# Minibinder variants against a YdeI/OmpD-associated protein

The target is a bacteriocin-protection protein of the YdeI/OmpD-associated family, from Spirochaetaceae: MSKQLLFHSRDEFRKWLQNNCSQDESVWLLFEKGKDSTTLSAHDALKEALCFGWIDGQFGKANESDDTKYSKKFSPRRKKSKWSEKNKKLAEALTQSGLMTEYGLQAIEDAKRDGMWNPQKKKDNLAEKILLLESALIEFPELYDTFKHYPPSGRKTLSYYFADAKKEETKKKRLTQIIDAIKSNKKSVM

The starting design is a 91-residue minibinder: SRKERALRALRESSAAYDAVLARLDEAQRLLLEAFLEDVLDAWFEGEDSMADTMERVYDEKFGDDDLLTEEELEALLDDMDEAIVANGVYE

The predicted pose of the binder on its target:
């Protein structure tokens, strides 16, 4: 059974982090449901966690069958974890306000060194994706022709949707949906 | 499943989801749904925050595509968290 901690303020959680942030183990924090919380909010807990190189994660139940609360997992940020723009903005604001600690700064520096602060976005291969969908539509000559003259943004969107399918069953389902979308949008384009 | 309950809760409660749907055509709506499914699959099986998971999955699926704005992603994130908590989807 996981340990669950309840904090009443940012300062209380910050004190816990000052003494414990070097541990490897995750902890579960308890939060009150609803907007009228009398204890530490999950958002404010995230702010303090970022200051110490920690991050939030999974939701869970409160122990003891307490339906007024839920839990959220907090842990040291793992290596090679990509930083979202939201969390980068929070961390930058916390640095500017003087709240960031050396532990949080180290986590940011590690992310920059490992390429996880500004990871290289996957290179788009749209031409290959378009060819995949065109090949699937060859058996439907009128739809194939309609697709070739489809607006460029629509061709891109449908091609991404088809190419994203890994399993053949999923590809077949998505092809049917794409065919239906082409027929529906053809009516709109007229 | 927890994924299906989370998606239903989001669709029923999210102003951000409704606003995005209103501007998307049918093909884009299919892509949005596939994206949201992949985010939840990755998040339930991973250790990352929802925010970091959502942005990673977005970049992996679309690269530079502008299906959603940064503001729309953040609003969907906030509404997803709220929907999960309000509906006890983690159970």
């Amino acid at each position: 059974m996981s340990k669950q901690l309840l904090f009443h303020s940012r300062d209380e959680f910050r004190k816990w982090l000052q003494n414990n942030c070097s541990q490897d183990e995750s902890v579960w924090l308890l939060f009150e449901k609803g907007k009228d919380s009398t204890t530490l909010s999950a958002h404010d807990a995230l702010k303090e966690a970022l200051c110490f190189g920690w991050i939030d994660g999974q939701f869970g139940k409160a122990n003891e069958s307490d339906d007024t609360k839920y839990s959220k997992k907090f842990s040291p940020r793992r290596k090679k974890s990509k930083w979202s723009e939201k969390n980068k903005k929070l961390a930058e604001a916390l640095t500017q306000s003087g709240l960031m600690t050396e532990y949080g700064l180290q986590a940011i520096e590690d992310a920059k060194r490992d390429g996880m602060w500004n990871p290289q976005k996957k290179k788009d291969n749209l031409a290959e994706k378009i060819l995949l969908l065109e090949s699937a539509l060859i058996e439907f000559p009128e739809l194939y022709d309609t697709f070739k003259h489809y607006p460029p943004s629509g061709r891109k969107t449908l091609s991404y949707y088809f190419a994203d399918a890994k399993k053949e069953e999923t590809k077949k389902k998505r092809l049917t949906q794409i065919i239906d979308a082409i027929k529906s949008n053809k009516k709109s384009v007229m | 499943s927890r994924k299906e309950r989370a998606l239903r809760a989001l669709r029923e409660s999210s102003a951000a989801y409704d606003a995005v749907l209103a501007r998307l055509d049918e093909a884009q709506r299919l892509l949005l749904e596939a994206f949201l499914e992949d985010v939840l699959d990755a998040w339930f099986e991973g250790e990352d925050s929802m925010a970091d998971t959502m942005e990673r999955v977005y970049d992996e699926k679309f690269g530079d595509d502008d299906l959603l704005t940064e503001e729309e992603l953040e609003a969907l994130l906030d509404d997803m968290d709220e929907a999960i908590v309000a509906n006890g989807v983690y159970e």

The site has three main parts. Target strands carrying Ile55 to Gly60, Tyr70, Lys72 and Lys73 meet the end of binder helix 3, the following loop and the binder's C-terminal region. A lysine- and arginine-rich target stretch, Arg77 to Lys89, faces acidic residues in that loop and in binder helices 4 and 5. A helical target patch, Lys156 to Tyr161, receives binder Ala27, Leu30, Leu31 and Ala34.

All structures and binding outcomes here are computed predictions, with nothing measured experimentally.

## 1. Aspartate 65 to phenylalanine

This candidate is predicted to bind more tightly than the start. Binder Asp65, in the loop after helix 4, rests only against target Lys156, whereas Phe65 also reaches Thr157 and Tyr160. Nearby, binder Ala27 gains contact with target Thr157. The ring probably extends the nonpolar packing that helix 3 provides on this patch, which a short carboxylate cannot do. The candidate becomes the working design.

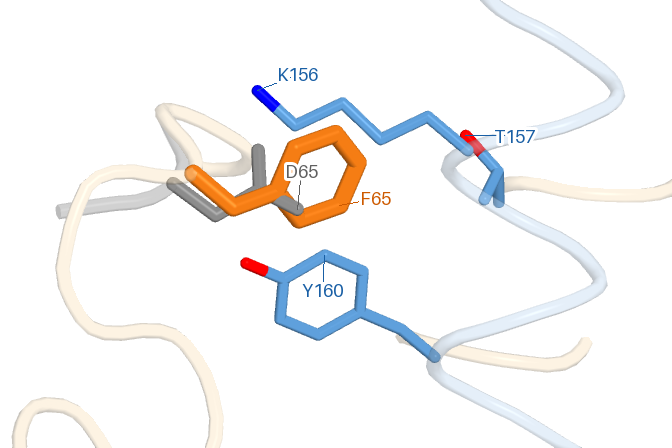
Aspartate 65 to phenylalanine, with the old side chain in gray, the new one in orange, and target Lys156, Thr157 and Tyr160 in blue. Here and below, any dashes link polar atoms that lie close in one sampled model; the text follows the consensus of the predictions, so the two can differ.

## 2. Aspartate 48 to arginine

The candidate ranks about level with the working design. In the loop after helix 3, binder Asp48 forms a salt bridge with target Arg78. Arginine gives that up and sits near the like-charged target Arg77, while binder Asp52 loses its own bridge to Arg77. A new hydrogen bond from Arg48 to the backbone of target Lys82 may help offset these costs. Asp48 stays.

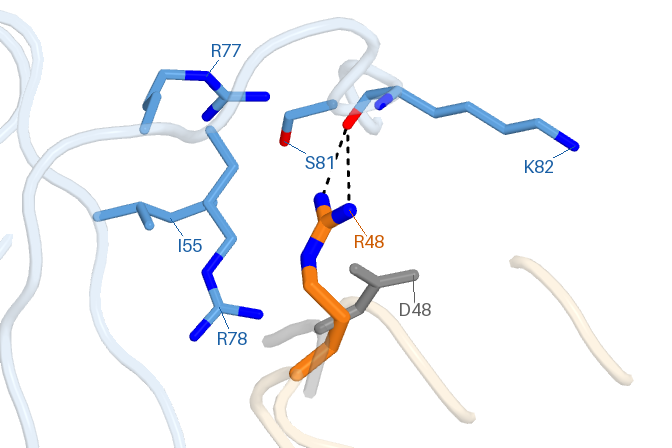
Aspartate 48 to arginine, near target Arg77, Arg78, Ser81 and Lys82.

## 3. Aspartate 81 to glutamate

This swap in helix 5 is expected to help. Both side chains lie against target Phe59, but glutamate, longer by one methylene, also forms a salt bridge with target Lys72. The backbone hydrogen bond between binder Ser49 and target Asp56, seen in the start, reappears. These gains seem to outweigh bringing Glu81 near the negative charge of Asp56. Glu81 is carried forward.

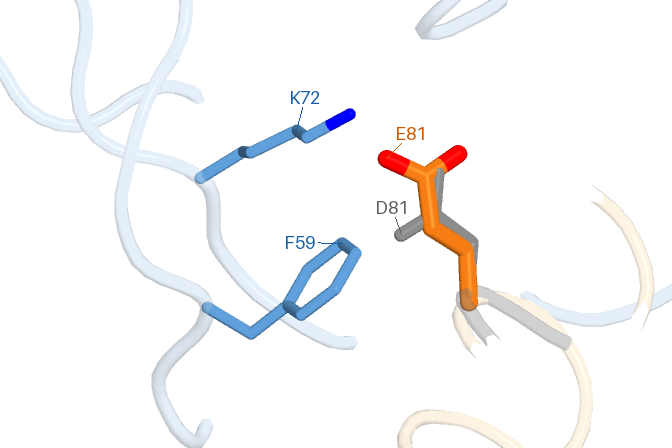
Aspartate 81 to glutamate, with target Phe59 and Lys72.

## 4. Glutamate 55 to aspartate, glutamate 70 to histidine, leucine 77 to serine

Together, these swaps rank better. In helix 4, binder Asp55 keeps the hydrogen bond to the backbone of target Glu85 and no longer crowds its charge, though the salt bridge to target Lys82 goes. In helix 5, His70 lies against that same Glu85, as Glu70 did. Ser77 largely withdraws from target Lys86, which binder Ala51 now contacts.

Less repulsion around Glu85 and more room around Lys86 are both plausible reasons, and this candidate cannot separate them. All three swaps enter the working design.

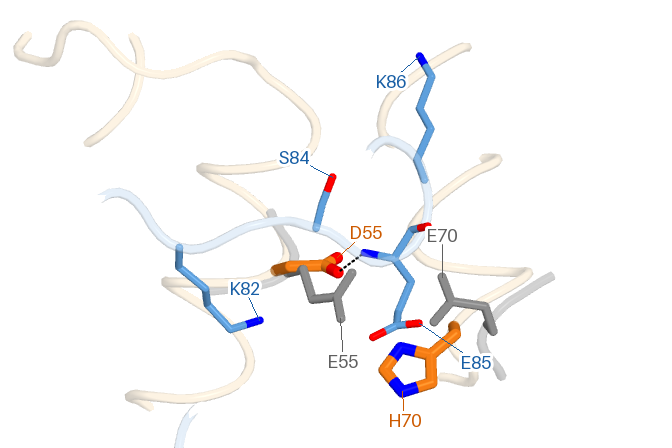
Glutamate 55 to aspartate and glutamate 70 to histidine, with target Lys82, Ser84, Glu85 and Lys86.

## 5. Phenylalanine 44 to histidine

Predicted binding is essentially unchanged. Binder Phe44, at the end of helix 3, only grazes target Gln58. His44 hydrogen-bonds to it through the binder backbone, so the identity of the ring appears to matter little. Phe44 is retained.

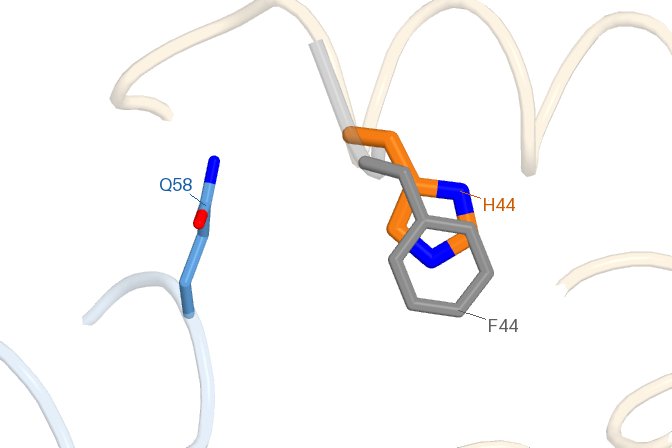
Phenylalanine 44 to histidine, beside target Gln58.

## 6. Aspartate 59 to tyrosine

The swap is predicted to be harmless, without being helpful. This helix 4 position exchanges a salt bridge with target Lys82 for packing against target Lys121. An aromatic ring can lie along a lysine's hydrocarbon chain, and the trade may be roughly even. Asp59 stays.

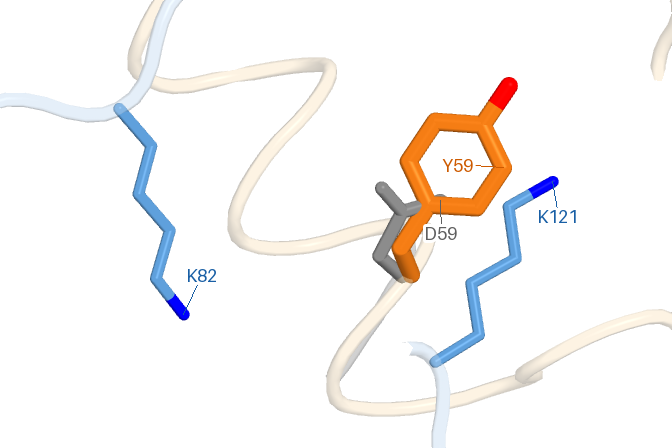
Aspartate 59 to tyrosine, with target Lys82 and Lys121.

## 7. Glutamate 47 to tyrosine

This candidate ranks about the same. The binder loop loses its salt bridge to target Lys73, and the tyrosine settles against target Arg78 instead. Aromatic rings often pair well with arginine, which could compensate for the lost charge pair. The working design keeps Glu47.

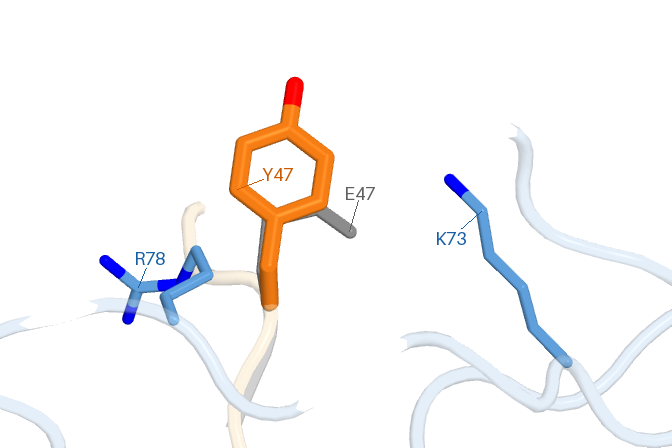
Glutamate 47 to tyrosine, with target Lys73 and Arg78.

## 8. Valine 85 to isoleucine

The swap is expected neither to help nor to hurt. Either branched side chain in helix 5 covers target Phe59 and Tyr70. The extra carbon finds no new partner, suggesting that valine is already large enough. Val85 remains.

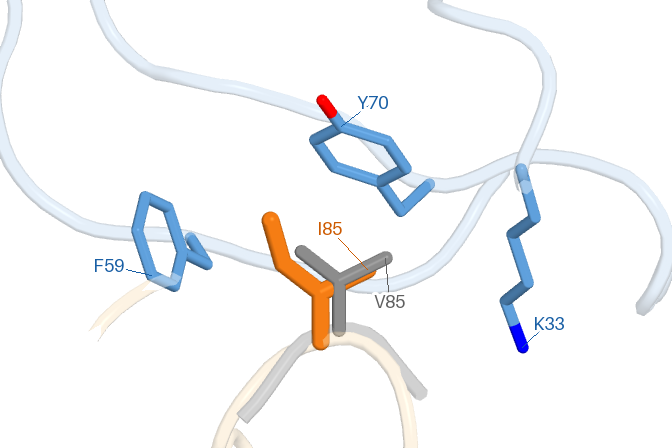
Valine 85 to isoleucine, with target Lys33, Phe59 and Tyr70.

## 9. Aspartate 48 to glutamate, aspartate 52 to glycine, tyrosine 90 to phenylalanine

This candidate is predicted to bind far more weakly. Binder Asp52, in helix 4, bridges to target Arg77 and hydrogen-bonds with Ser84 and Asn87, and glycine loses all of this. Glu48 drops the bridge to target Arg78. Phe90, in the binder's tail, preserves the ring packing but lacks the hydroxyl for bonding to target Lys33. Binder Ser49 also loses its backbone pairing with target Asp56.

Stripping the Asp52 network is a likely contributor, and glycine may loosen the helix too, but no swap is isolated here. None is kept.

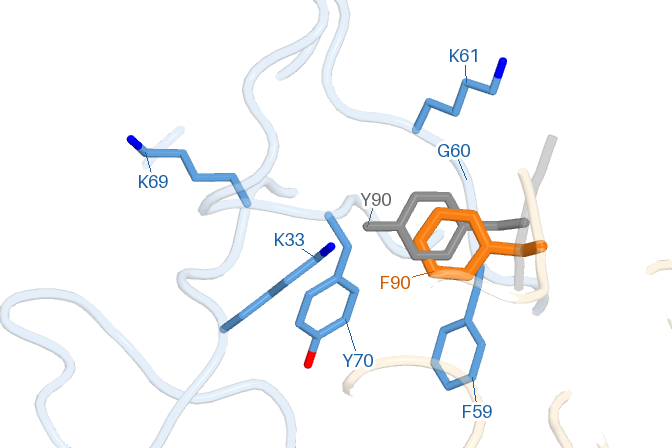
Tyrosine 90 to phenylalanine, with target Lys33, Phe59, Gly60, Lys61 and Tyr70.

## 10. Tryptophan 43 to tyrosine

The ranking holds steady. Binder Trp43, in helix 3, lies across target Gly57, Gln58 and Phe59. Tyrosine no longer reaches Phe59, but keeps the other contacts and adds a hydrogen bond to the Gly57 backbone, perhaps making up for its smaller ring. Trp43 stays.

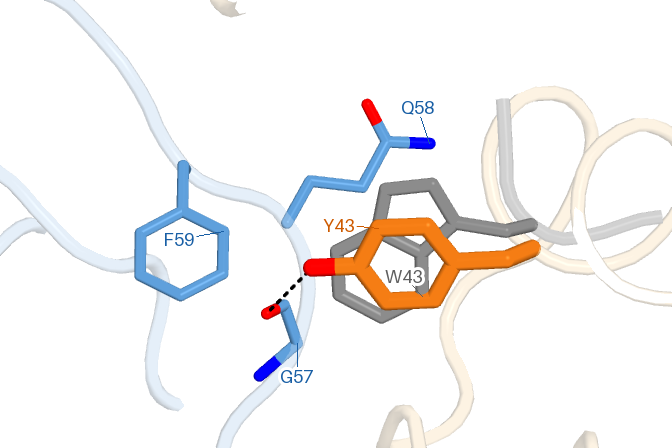
Tryptophan 43 to tyrosine, with target Gly57, Gln58 and Phe59.

## 11. Tryptophan 43 to histidine

This swap is also predicted to be harmless. Binder His43 merely brushes target Gly57 to Phe59 and loses the backbone hydrogen bond to Gln58. The contacts do not explain why this costs nothing, but the result suggests that position 43 contributes less than its packing implies. The working design is unchanged.

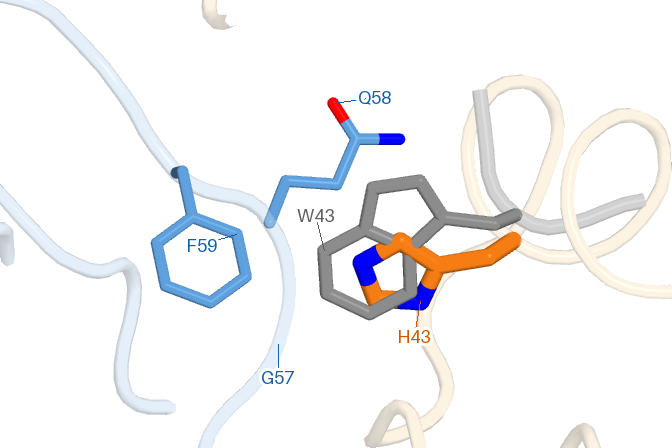
Tryptophan 43 to histidine, beside target Gly57, Gln58 and Phe59.

## 12. Glutamine 28 to serine, phenylalanine 44 to glutamine, phenylalanine 62 to isoleucine

The combination is expected to hurt. In helix 3, the shorter Ser28 gives up most of the contact that Gln28 makes with target Thr157. Binder positions 44 and 62 remain marginal neighbours of target Gln58 and Tyr160, respectively, while binder Leu31 loses its packing against Tyr160. Thinner coverage of the helical patch may be responsible, although the effect cannot be assigned to one swap. The candidate is set aside.

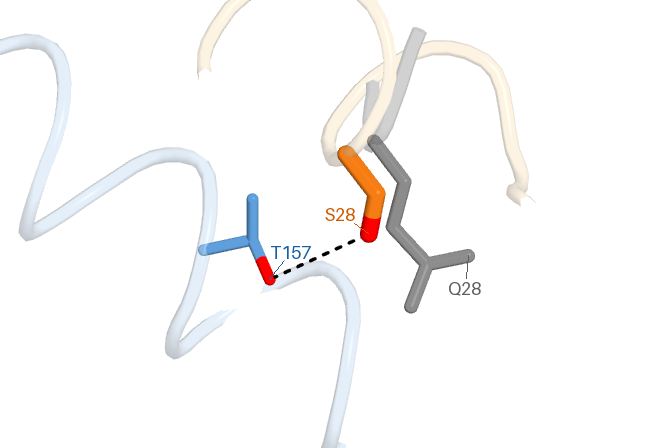
Glutamine 28 to serine, beside target Thr157.

## 13. Tryptophan 43 to tyrosine, aspartate 55 to glutamate, histidine 70 to glutamate

The candidate ranks on a par with the working design. Binder Tyr43 behaves as in candidate 10. Positions 55 and 70 return to their starting glutamates, both touching target Glu85, with Glu55 again close to its charge.

Since Tyr43 alone is neutral, relief of repulsion now looks a weak explanation for candidate 4. That points indirectly to Ser77, which is not tested alone. Trp43, Asp55 and His70 stay.

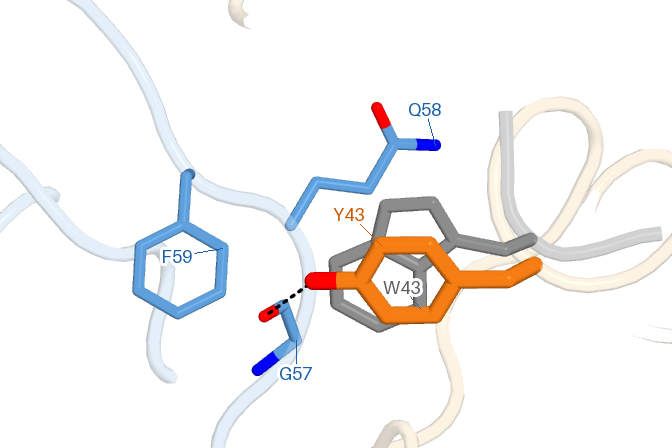
Tryptophan 43 to tyrosine in this candidate, with target Gly57, Gln58 and Phe59.

## 14. Aspartate 52 to glutamate, aspartate 78 to glutamate, tyrosine 90 to leucine

These swaps are predicted to be harmful as a set. Binder Glu52 keeps the hydrogen bonds to target Ser84 and Asn87 but loses the bridge to Arg77. Glu78, in helix 5, loses the bridge to target Lys86. Leu90 holds only target Phe59, leaving Lys33, Gly60, Lys61 and Tyr70. As in candidate 9, binder Ser49 unpairs from target Asp56.

The longer acids may misplace their charges, and leucine covers less surface than a ring, but their shares of the loss are unknown. None is adopted.

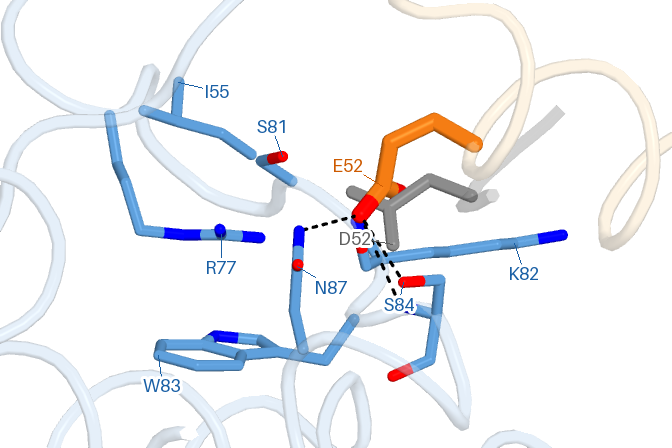
Aspartate 52 to glutamate, among target Ile55, Arg77, Ser84 and Asn87.

## 15. Alanine 51 to glycine

This candidate ranks worse. The methyl group of binder Ala51, in helix 4, sits against target Lys86, whereas glycine only skims target Ser84. Lost packing and glycine's poor helix propensity could both contribute. Ala51 is kept.

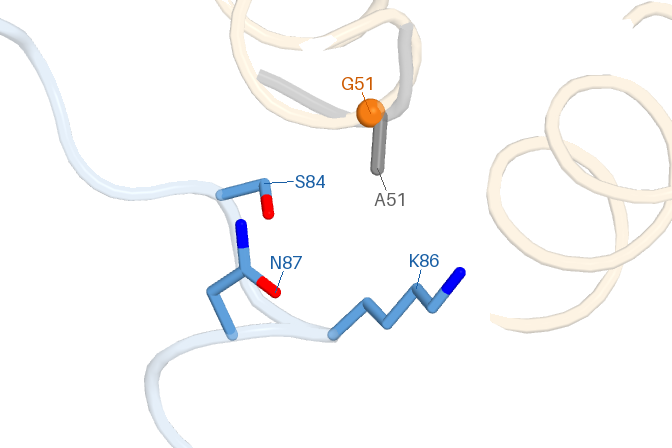
Alanine 51 to glycine, with target Ser84, Lys86 and Asn87.

## The best design and what the target favors

Candidate 4 is the best overall and ranks far better than the start, with a confidently predicted interface. It carries Asp55, Phe65, His70, Ser77 and Glu81.

Its sequence is: SRKERALRALRESSAAYDAVLARLDEAQRLLLEAFLEDVLDAWFEGEDSMADTMDRVYDEKFGDFDLLTHEELEALSDDMEEAIVANGVYE

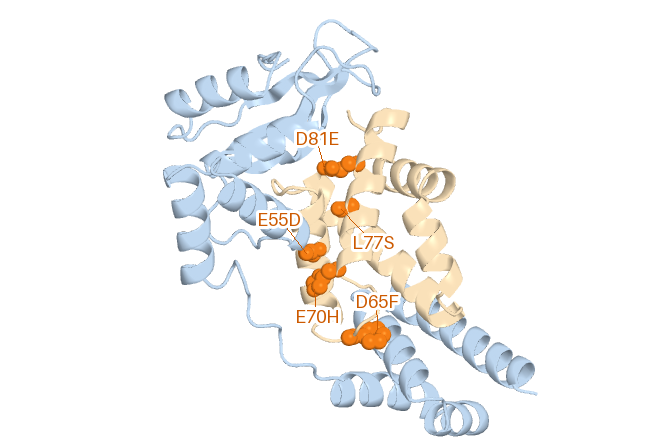
The whole final complex, with the target in pale blue, the binder in pale orange, and side chains that differ from the start as orange spheres.

Single swaps give the clearest guidance. The predictions favor an aromatic ring at binder position 65, joining Ala27 and Leu31 on the patch around target Thr157 and Tyr160. They also favor an acid at 81 long enough to reach target Lys72, and alanine over glycine at 51.

Combined swaps, with less certainty, favor short acids at binder positions 52 and 78, facing target Arg77 and Lys86, and tyrosine at 90 against target Phe59 and Tyr70. They also support serine over leucine at 77, keeping binder Gln28 and Phe62, and preserving the backbone pairing of binder Ser49 with target Asp56.

Binder positions 43, 44, 47, 48, 59 and 85 tolerate the single swaps tried, so not every modelled salt bridge or ring contact is essential. What the predictions disfavor is glycine early in helix 4, thinner packing on the helical patch, and disturbing the Asp52 network together with Tyr90.